Client: The target is a DUF3368 domain-containing protein from Acidobacteriota, possibly just one domain of it: MKVVIADASCLILLTNLDQLDTLEKLYGEVWITGTVSAEYGLALPSFITIHDPTESSSLTKLLTTLDAGEASSIALALENQGCRIIIDEKKGRRIALTLGLDLTGTLGVLAEAAKLGFIKIDAALVDRLKTLGFRLSDELREEFLSGS

The starting design is a 69-residue minibinder: MTREELLEELIDAFYVYGGANEELFEKRVEKILEKAEKDNPEIVEKIRKALEEKGSYKSIKEALRKLLQ

Predicted starting complex, target first:
Amino acid sequence: MKVVIADASCLILLTNLDQLDTLEKLYGEVWITGTVSAEYGLALPSFITIHDPTESSSLTKLLTTLDAGEASSIALALENQGCRIIIDEKKGRRIALTLGLDLTGTLGVLAEAAKLGFIKIDAALVDRLKTLGFRLSDELREEFLSGS
Amino acid sequence: MTREELLEELIDAFYVYGGANEELFEKRVEKILEKAEKDNPEIVEKIRKALEEKGSYKSIKEALRKLLQ
Repeated sequence: MKVVIADASCLILLTNLDQLDTLEKLYGEVWITGTVSAEYGLALPSFITIHDPTESSSLTKLLTTLDAGEASSIALALENQGCRIIIDEKKGRRIALTLGLDLTGTLGVLAEAAKLGFIKIDAALVDRLKTLGFRLSDELREEFLSGS
Repeated sequence: MTREELLEELIDAFYVYGGANEELFEKRVEKILEKAEKDNPEIVEKIRKALEEKGSYKSIKEALRKLLQ
């Protein structure tokens, strides 16, 4: 079973959409770091467990470029071969891709959930994403709505 | 489209879809390549070849990773 590592922005967005349980439906168990747990700031459901990286050198280097949550998440992912990491921030996803990690974003989580029938992506959901600070190009918005 | 703009749009496709929805990922990648093929034919050709391979997400990820190095 593939380990899935989530970032705080993913947890916050899904919580605000009342879709946090979608992570359980897709992946079963999800890992976050202690740093991400502190950034999220709310009680964790049982399917989300805390795991921290054990090596400080990768984390220290990543912190020069990334915020603490992303740096800790990527450091944890480097220690867990074959994992998937959920990253929404542009610098973080570039670094994760350069390091060869399997990645997606929160929009990818929602797209997979919609494909499997766990949620429906419609104009109302896309408008809520925009209100919550998620920016979608007109082209991407149309792709999302047409693929649902 | 500059080389750097092309690479950034391809990275953004991984952000949106990743391996979670390969069909939408592949559609997005093809649209990006259509916009870029006039200015960046060599990169477009490499990515189109990777798109046609079985398991295109993995193939495109590796091709893009090499281009970023």

Where do they meet?

Consultant: Binder helix 1 lies across the target's Arg93, Arg94 and Leu97 and reaches Gly105, Gly108 and Leu140. Helix 2 faces the acidic Glu139 and Glu143, while helix 4 runs past Leu97, Thr98 and Asp102. Here, residues numbered up to 69 are the binder's, and higher ones the target's. Nothing is assayed: all structures and binding effects are model predictions. Each round edits the best design so far, the parent.

Client: Could Y15W+L24Q cost the binder some of its grip?

Consultant: No, the predicted grip tightens, and both edits carry forward. In helix 1, Trp15 keeps tyrosine's contacts with the target's Asp88, Arg93 and Phe134 and its backbone hydrogen bond to Gly105. It also reaches Leu107 and hydrogen-bonds to Asp88. Gln24, in helix 2, merely grazes the target, as leucine did. The larger ring is the likelier contributor, though the edits aren't separated.

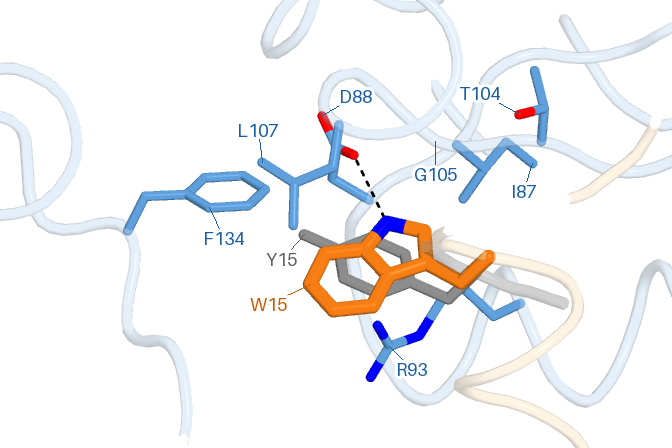
Y15W near Asp88, Arg93, Leu107 and Phe134, with the old side chain gray, the new one orange and target residues blue. Only one of the repeated predictions is pictured each time, with dashes for its possible hydrogen bonds; a bond that most other predictions lack is treated as absent in the text.

Client: Is D12E deleterious to binding?

Consultant: No, it is predicted to be advantageous, and joins the parent. Asp12 in helix 1 forms a salt bridge with the target's Arg93; the longer glutamate rests against Leu140 instead. The binder's Lys61 also gains a hydrogen bond to the Gly100 backbone. That salt bridge seems dispensable, although the contacts don't clearly explain the gain.

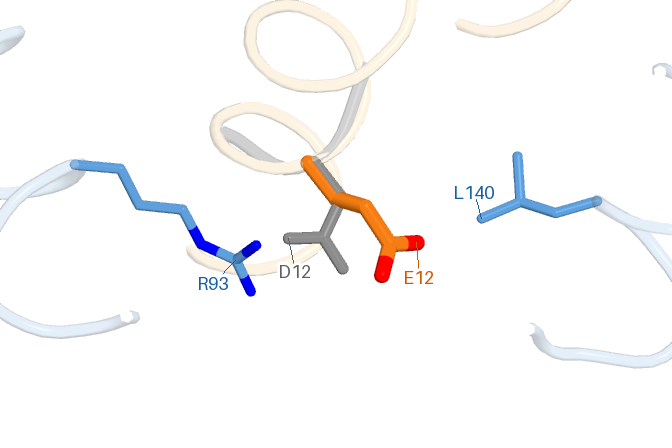
D12E with the target's Arg93 and Leu140.

Client: I'm worried W15H+R28Y might wreck binding. Should I be?

Consultant: Yes, binding is predicted to worsen, so the parent stays. His15 keeps the same neighbors and hydrogen-bonds to Arg93, but loses tryptophan's hydrogen bonds to Asp88 and the Ile87 backbone. In helix 2, Tyr28 lies against Glu139 and Leu140, giving up arginine's salt bridge to Glu143. The smaller ring, the lost charge or both could be responsible.

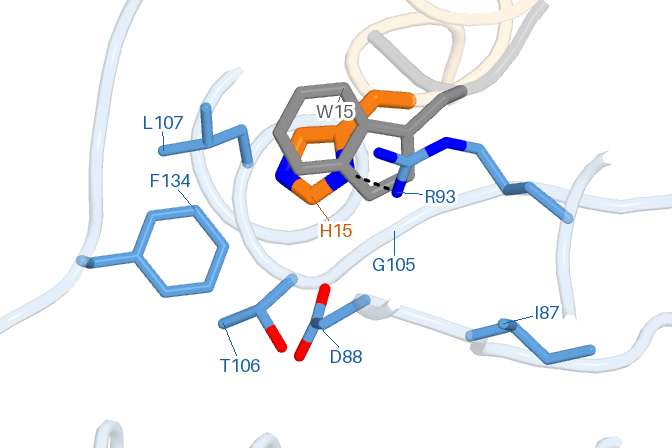
W15H amid the target's Ile87, Asp88, Arg93, Leu107 and Phe134.

Client: Suppose someone swaps in E8M. Would that be an upgrade?

Consultant: No, a large predicted downgrade, and it is dropped. Glu8 in helix 1 touches the target's Lys90 and forms a salt bridge with Arg94. With methionine, no reliable bound arrangement emerges, so its contacts are unknown. This basic patch plausibly needs an acidic partner.

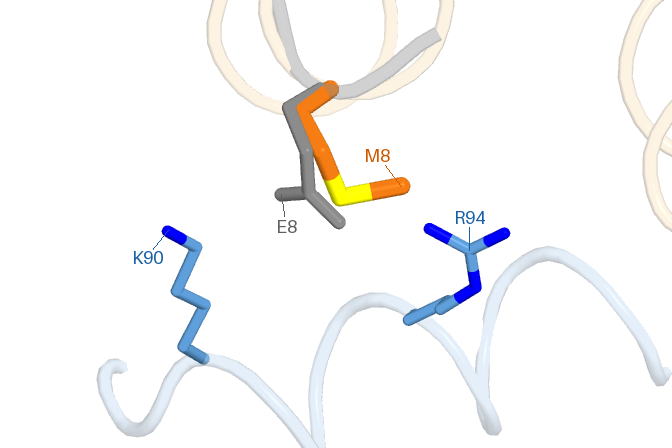
E8M laid onto the earlier design's pose, beside the target's Lys90 and Arg94.

Client: Might K61R loosen the grip?

Consultant: No, the modelled grip tightens, and the edit is kept. Lys61 in helix 4 touches the target's Leu97 and hydrogen-bonds to the Gly100 backbone. Arginine trades that bond for a salt bridge with Asp102, while lying along Leu97 and Leu101. Its reach and broad charged tip probably suit a hydrophobic stretch ending in an acid. The binder's Asn21 also gains contact with Ala111.

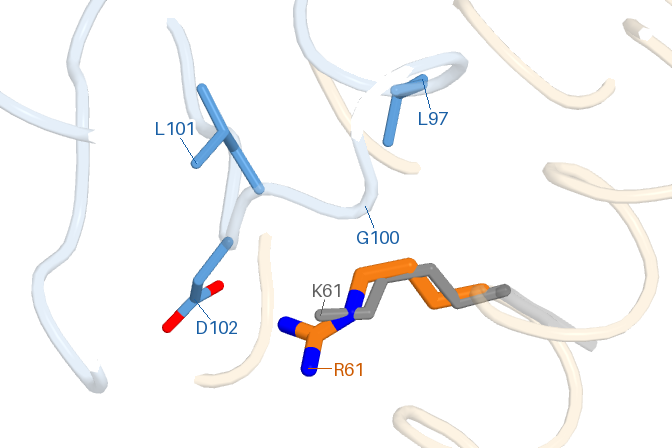
K61R alongside the target's Leu97, Gly100, Leu101 and Asp102.

Client: Does K31R harm binding?

Consultant: No, it is predicted to be neutral, and the parent keeps lysine. Either side chain reaches from helix 2 to form a salt bridge with the target's Glu143, so the two positive residues appear interchangeable here.

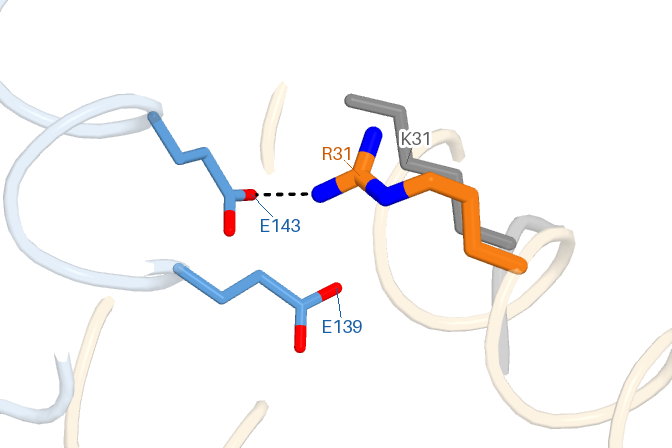
K31R facing the target's Glu139 and Glu143.

Client: Should I worry about Y17E?

Consultant: Yes, predicted binding is far worse, so it is discarded. Tyr17 in helix 1 hydrogen-bonds to the target's Glu143, whereas glutamate only brushes Thr104 and Gly108. The binder's neighboring Val16 also loses its backbone hydrogen bond to Gly108. Removing a ring and putting negative charge near an acidic surface could both hurt.

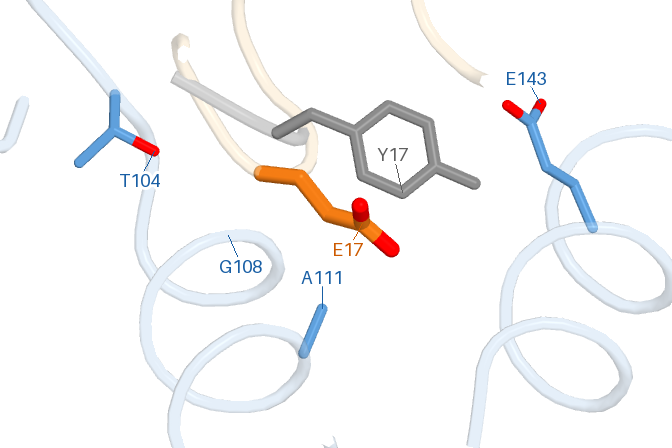
Y17E with the target's Thr104, Gly108, Ala111 and Glu143.

Client: Would F14L be an upgrade?

Consultant: No, it is computed to be a steep downgrade, and phenylalanine stays. Both residues touch the target's Leu97 from helix 1, so the direct contact explains little. Next door, though, Trp15 loses its hydrogen bond to Asp88 and picks up others to the Ile87 backbone and Thr104. The phenyl ring may help seat this part of the helix.

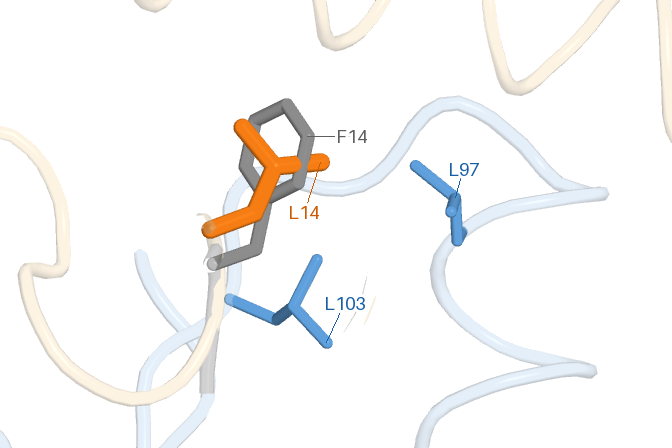
F14L beside the target's Leu97 and Leu103.

Client: Could E12V cost some grip?

Consultant: No, the predicted grip stays about as before, and the parent is unchanged. By now Glu12 only skims the target's Leu140, and valine likewise skims Leu140 and Arg93. The binder's Glu8 picks up a salt bridge to Arg93. Position 12 apparently doesn't need a charge.

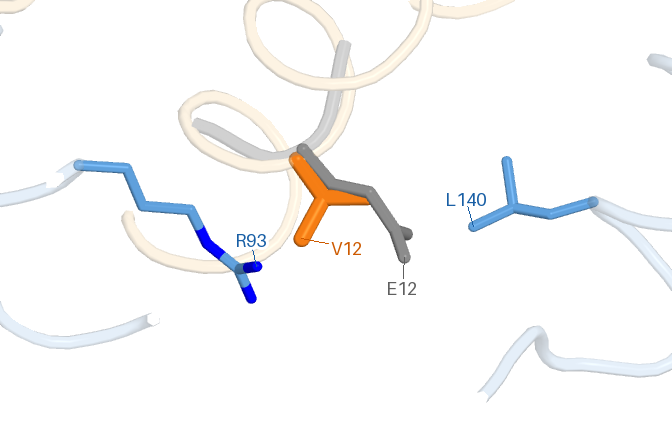
E12V near the target's Arg93 and Leu140.

Client: Is R28S+Q69N deleterious?

Consultant: Yes, severely so in the prediction, and neither edit is kept. Arg28 forms a salt bridge with the target's Glu143, while the short serine makes no lasting contact. At the binder's C-terminus, Asn69 preserves glutamine's hydrogen bond to the Thr98 backbone. Arg61 also slips off Leu97. I suspect the loss of Arg28, but that edit is never tried alone.

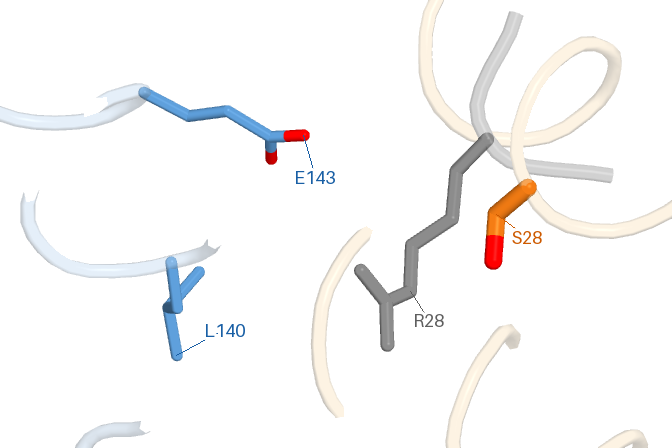
R28S opposite the target's Leu140 and Glu143.

Client: I'm worried Q24M+R65V might spoil binding. Should I be?

Consultant: Yes, binding is expected to be much worse, so the parent stands. Met24 settles against the target's Glu143 and Gly147, where glutamine hardly makes contact. In helix 4, Arg65 lies over Thr98 and Gly100, but valine scarcely reaches Leu97 and Thr98. A short, branched residue may cover that edge poorly and is less at home in a helix, though methionine could share the blame.

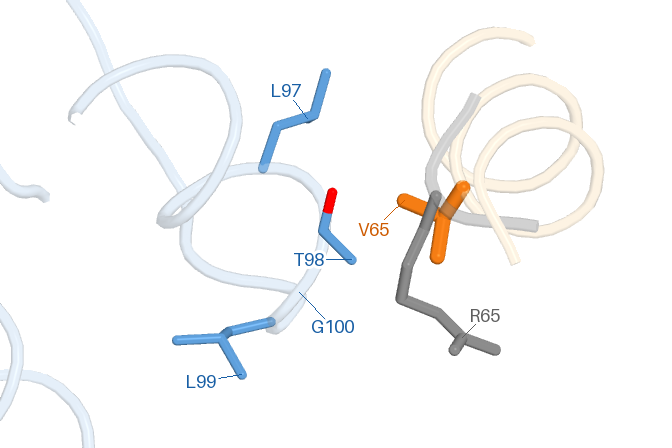
R65V next to the target's Leu97, Thr98 and Gly100.

Client: Suppose someone swaps in Y57Q. Is that an upgrade?

Consultant: Yes, a predicted upgrade, and it becomes the parent. Tyr57 in helix 4 hydrogen-bonds to the target's Asp102 and the Leu103 backbone, whereas glutamine has no persistent target contact. The gains come elsewhere: the binder's Tyr17 meets Ala111, Gly18 makes a backbone hydrogen bond to Thr104, and Asn21 bonds to the Gly108 backbone. Removing the bulky ring may let the end of helix 1 and its loop settle closer.

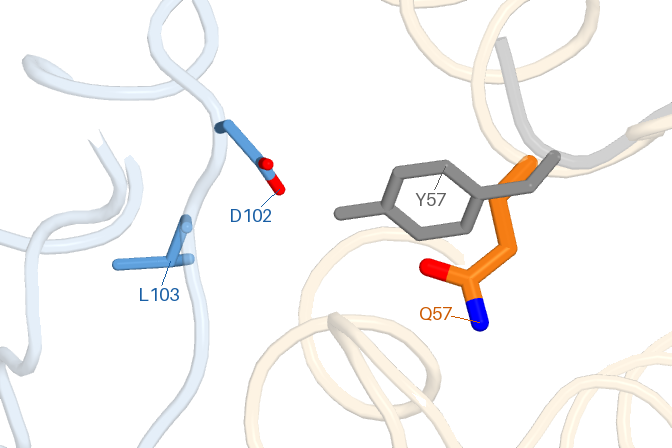
Y57Q near the target's Asp102 and Leu103.

Client: Could Y17F weaken the grip?

Consultant: No, the computed grip is about the same, and tyrosine stays. Phenylalanine loses the hydrogen bond to the target's Glu143 and the contact with Ala111, but still lies against Glu143 and reaches Phe144. Taken with Y17E, this suggests that the ring matters more than its hydroxyl.

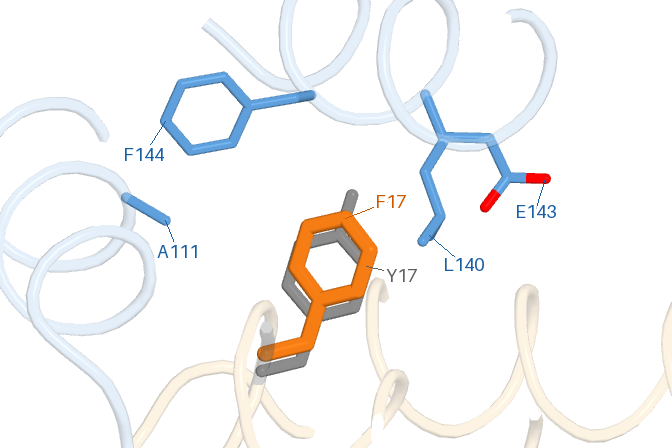
Y17F among the target's Ala111, Leu140, Glu143 and Phe144.

Client: Is G18F bad for binding?

Consultant: Yes, it is predicted to be highly deleterious, and is left out. Gly18, in the loop after helix 1, makes a backbone hydrogen bond to the target's Thr104. With phenylalanine, the complex has no dependable predicted placement. There may be no room for a ring, or the turn may need glycine's backbone freedom.

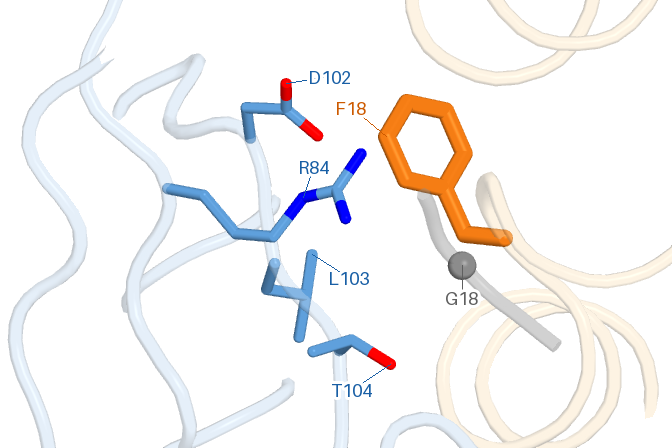
G18F with the target's Arg84, Asp102, Leu103 and Thr104.

Client: Should E12F+R61I worry me?

Consultant: Yes, predicted binding falls sharply, and the parent holds. Phe12 makes fuller contact with the target's Leu140, but Ile61 forfeits the Asp102 salt bridge and only grazes Leu97. The binder's Trp15 and Val16 also lose their hydrogen bonds to Asp88 and Gly108. Losing arginine probably costs something, yet the bulky Phe12 could be disturbing helix 1 too.

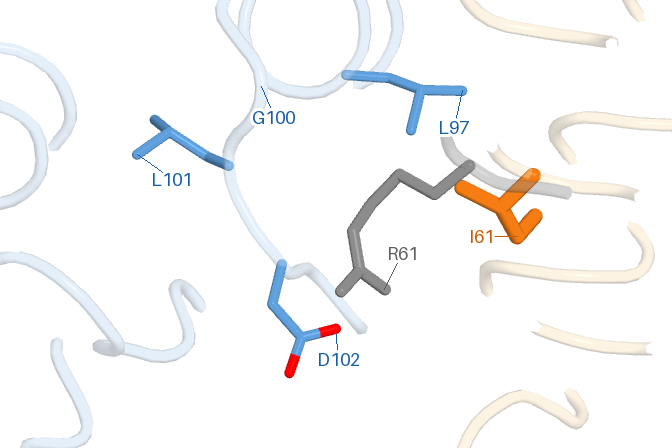
R61I beside the target's Leu97, Gly100, Leu101 and Asp102.

Client: Would swapping in W15K be an upgrade?

Consultant: No, a major predicted downgrade, so tryptophan remains. Lysine keeps the backbone hydrogen bond to the target's Gly105 and adds one to Gly108, but loses Asp88, Leu107 and Phe134. Its side chain is left against Arg93, which is also positive. This single edit supports the idea that the pocket favors a broad aromatic ring.

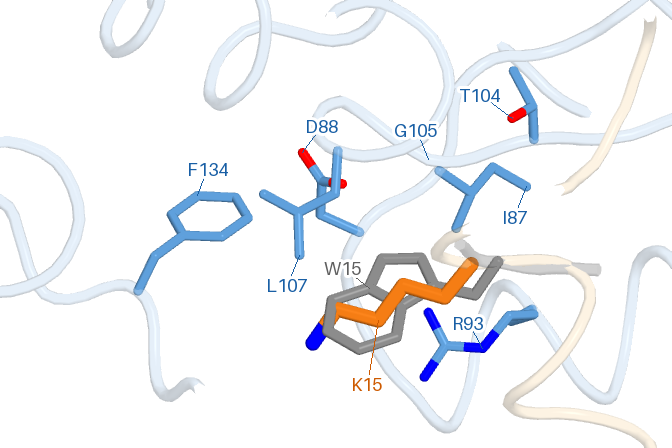
W15K amid the target's Asp88, Arg93, Gly105, Leu107 and Phe134.

Client: Could V16I cost the binder any grip?

Consultant: No, the predicted grip is essentially unchanged, and valine stays. Both residues touch the target's Leu140 from helix 1 and make the backbone hydrogen bond to Gly108. The extra carbon seems to fit without adding anything.

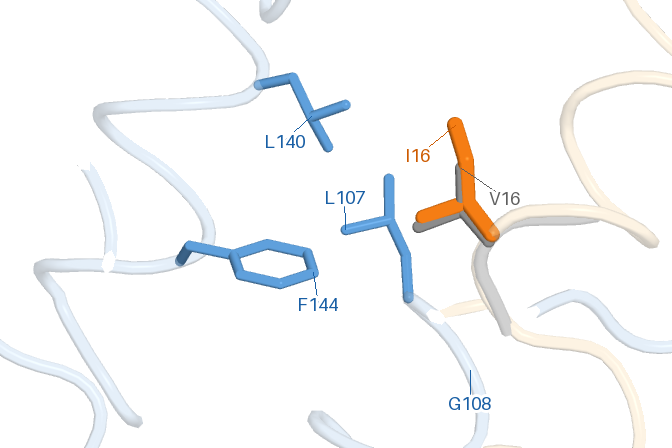
V16I near the target's Leu107, Gly108, Leu140 and Phe144.

Client: Which design comes out best overall?

Consultant: The one carrying D12E+Y15W+L24Q+Y57Q+K61R, which is predicted to bind far better than the start, with a confidently modelled interface: MTREELLEELIEAFWVYGGANEEQFEKRVEKILEKAEKDNPEIVEKIRKALEEKGSQKSIREALRKLLQ

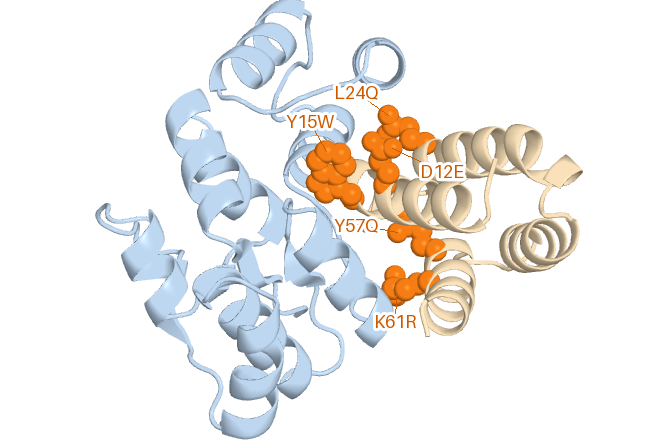
The whole final complex, with the target pale blue, the binder pale orange and side chains that differ from the start as orange spheres.

Client: So what does this target want from a binder?

Consultant: The predictions favor an aromatic core on helix 1: tryptophan at 15 among the target's Asp88, Arg93, Leu107 and Phe134, phenylalanine at 14 against Leu97, and tyrosine or phenylalanine at 17. Valine or isoleucine suits 16. Backbone hydrogen bonds to Thr104, Gly105 and Gly108 accompany this close fit, with glycine preferred at 18.

Around that core, they favor complementary charges: glutamate at 8 for Arg94, arginine at 61 for Asp102, and lysine or arginine at 31 for Glu139 or Glu143. Arginine also looks worth keeping at 28 and 65, though that evidence comes from paired edits. Position 12 accepts glutamate or valine, and 57 fares better as glutamine than as tyrosine, despite losing its own contacts.

The predictions argue against shrinking the ring at 14, replacing the rings at 15 or 17 with charged residues, removing the acid at 8 and putting bulk at 18.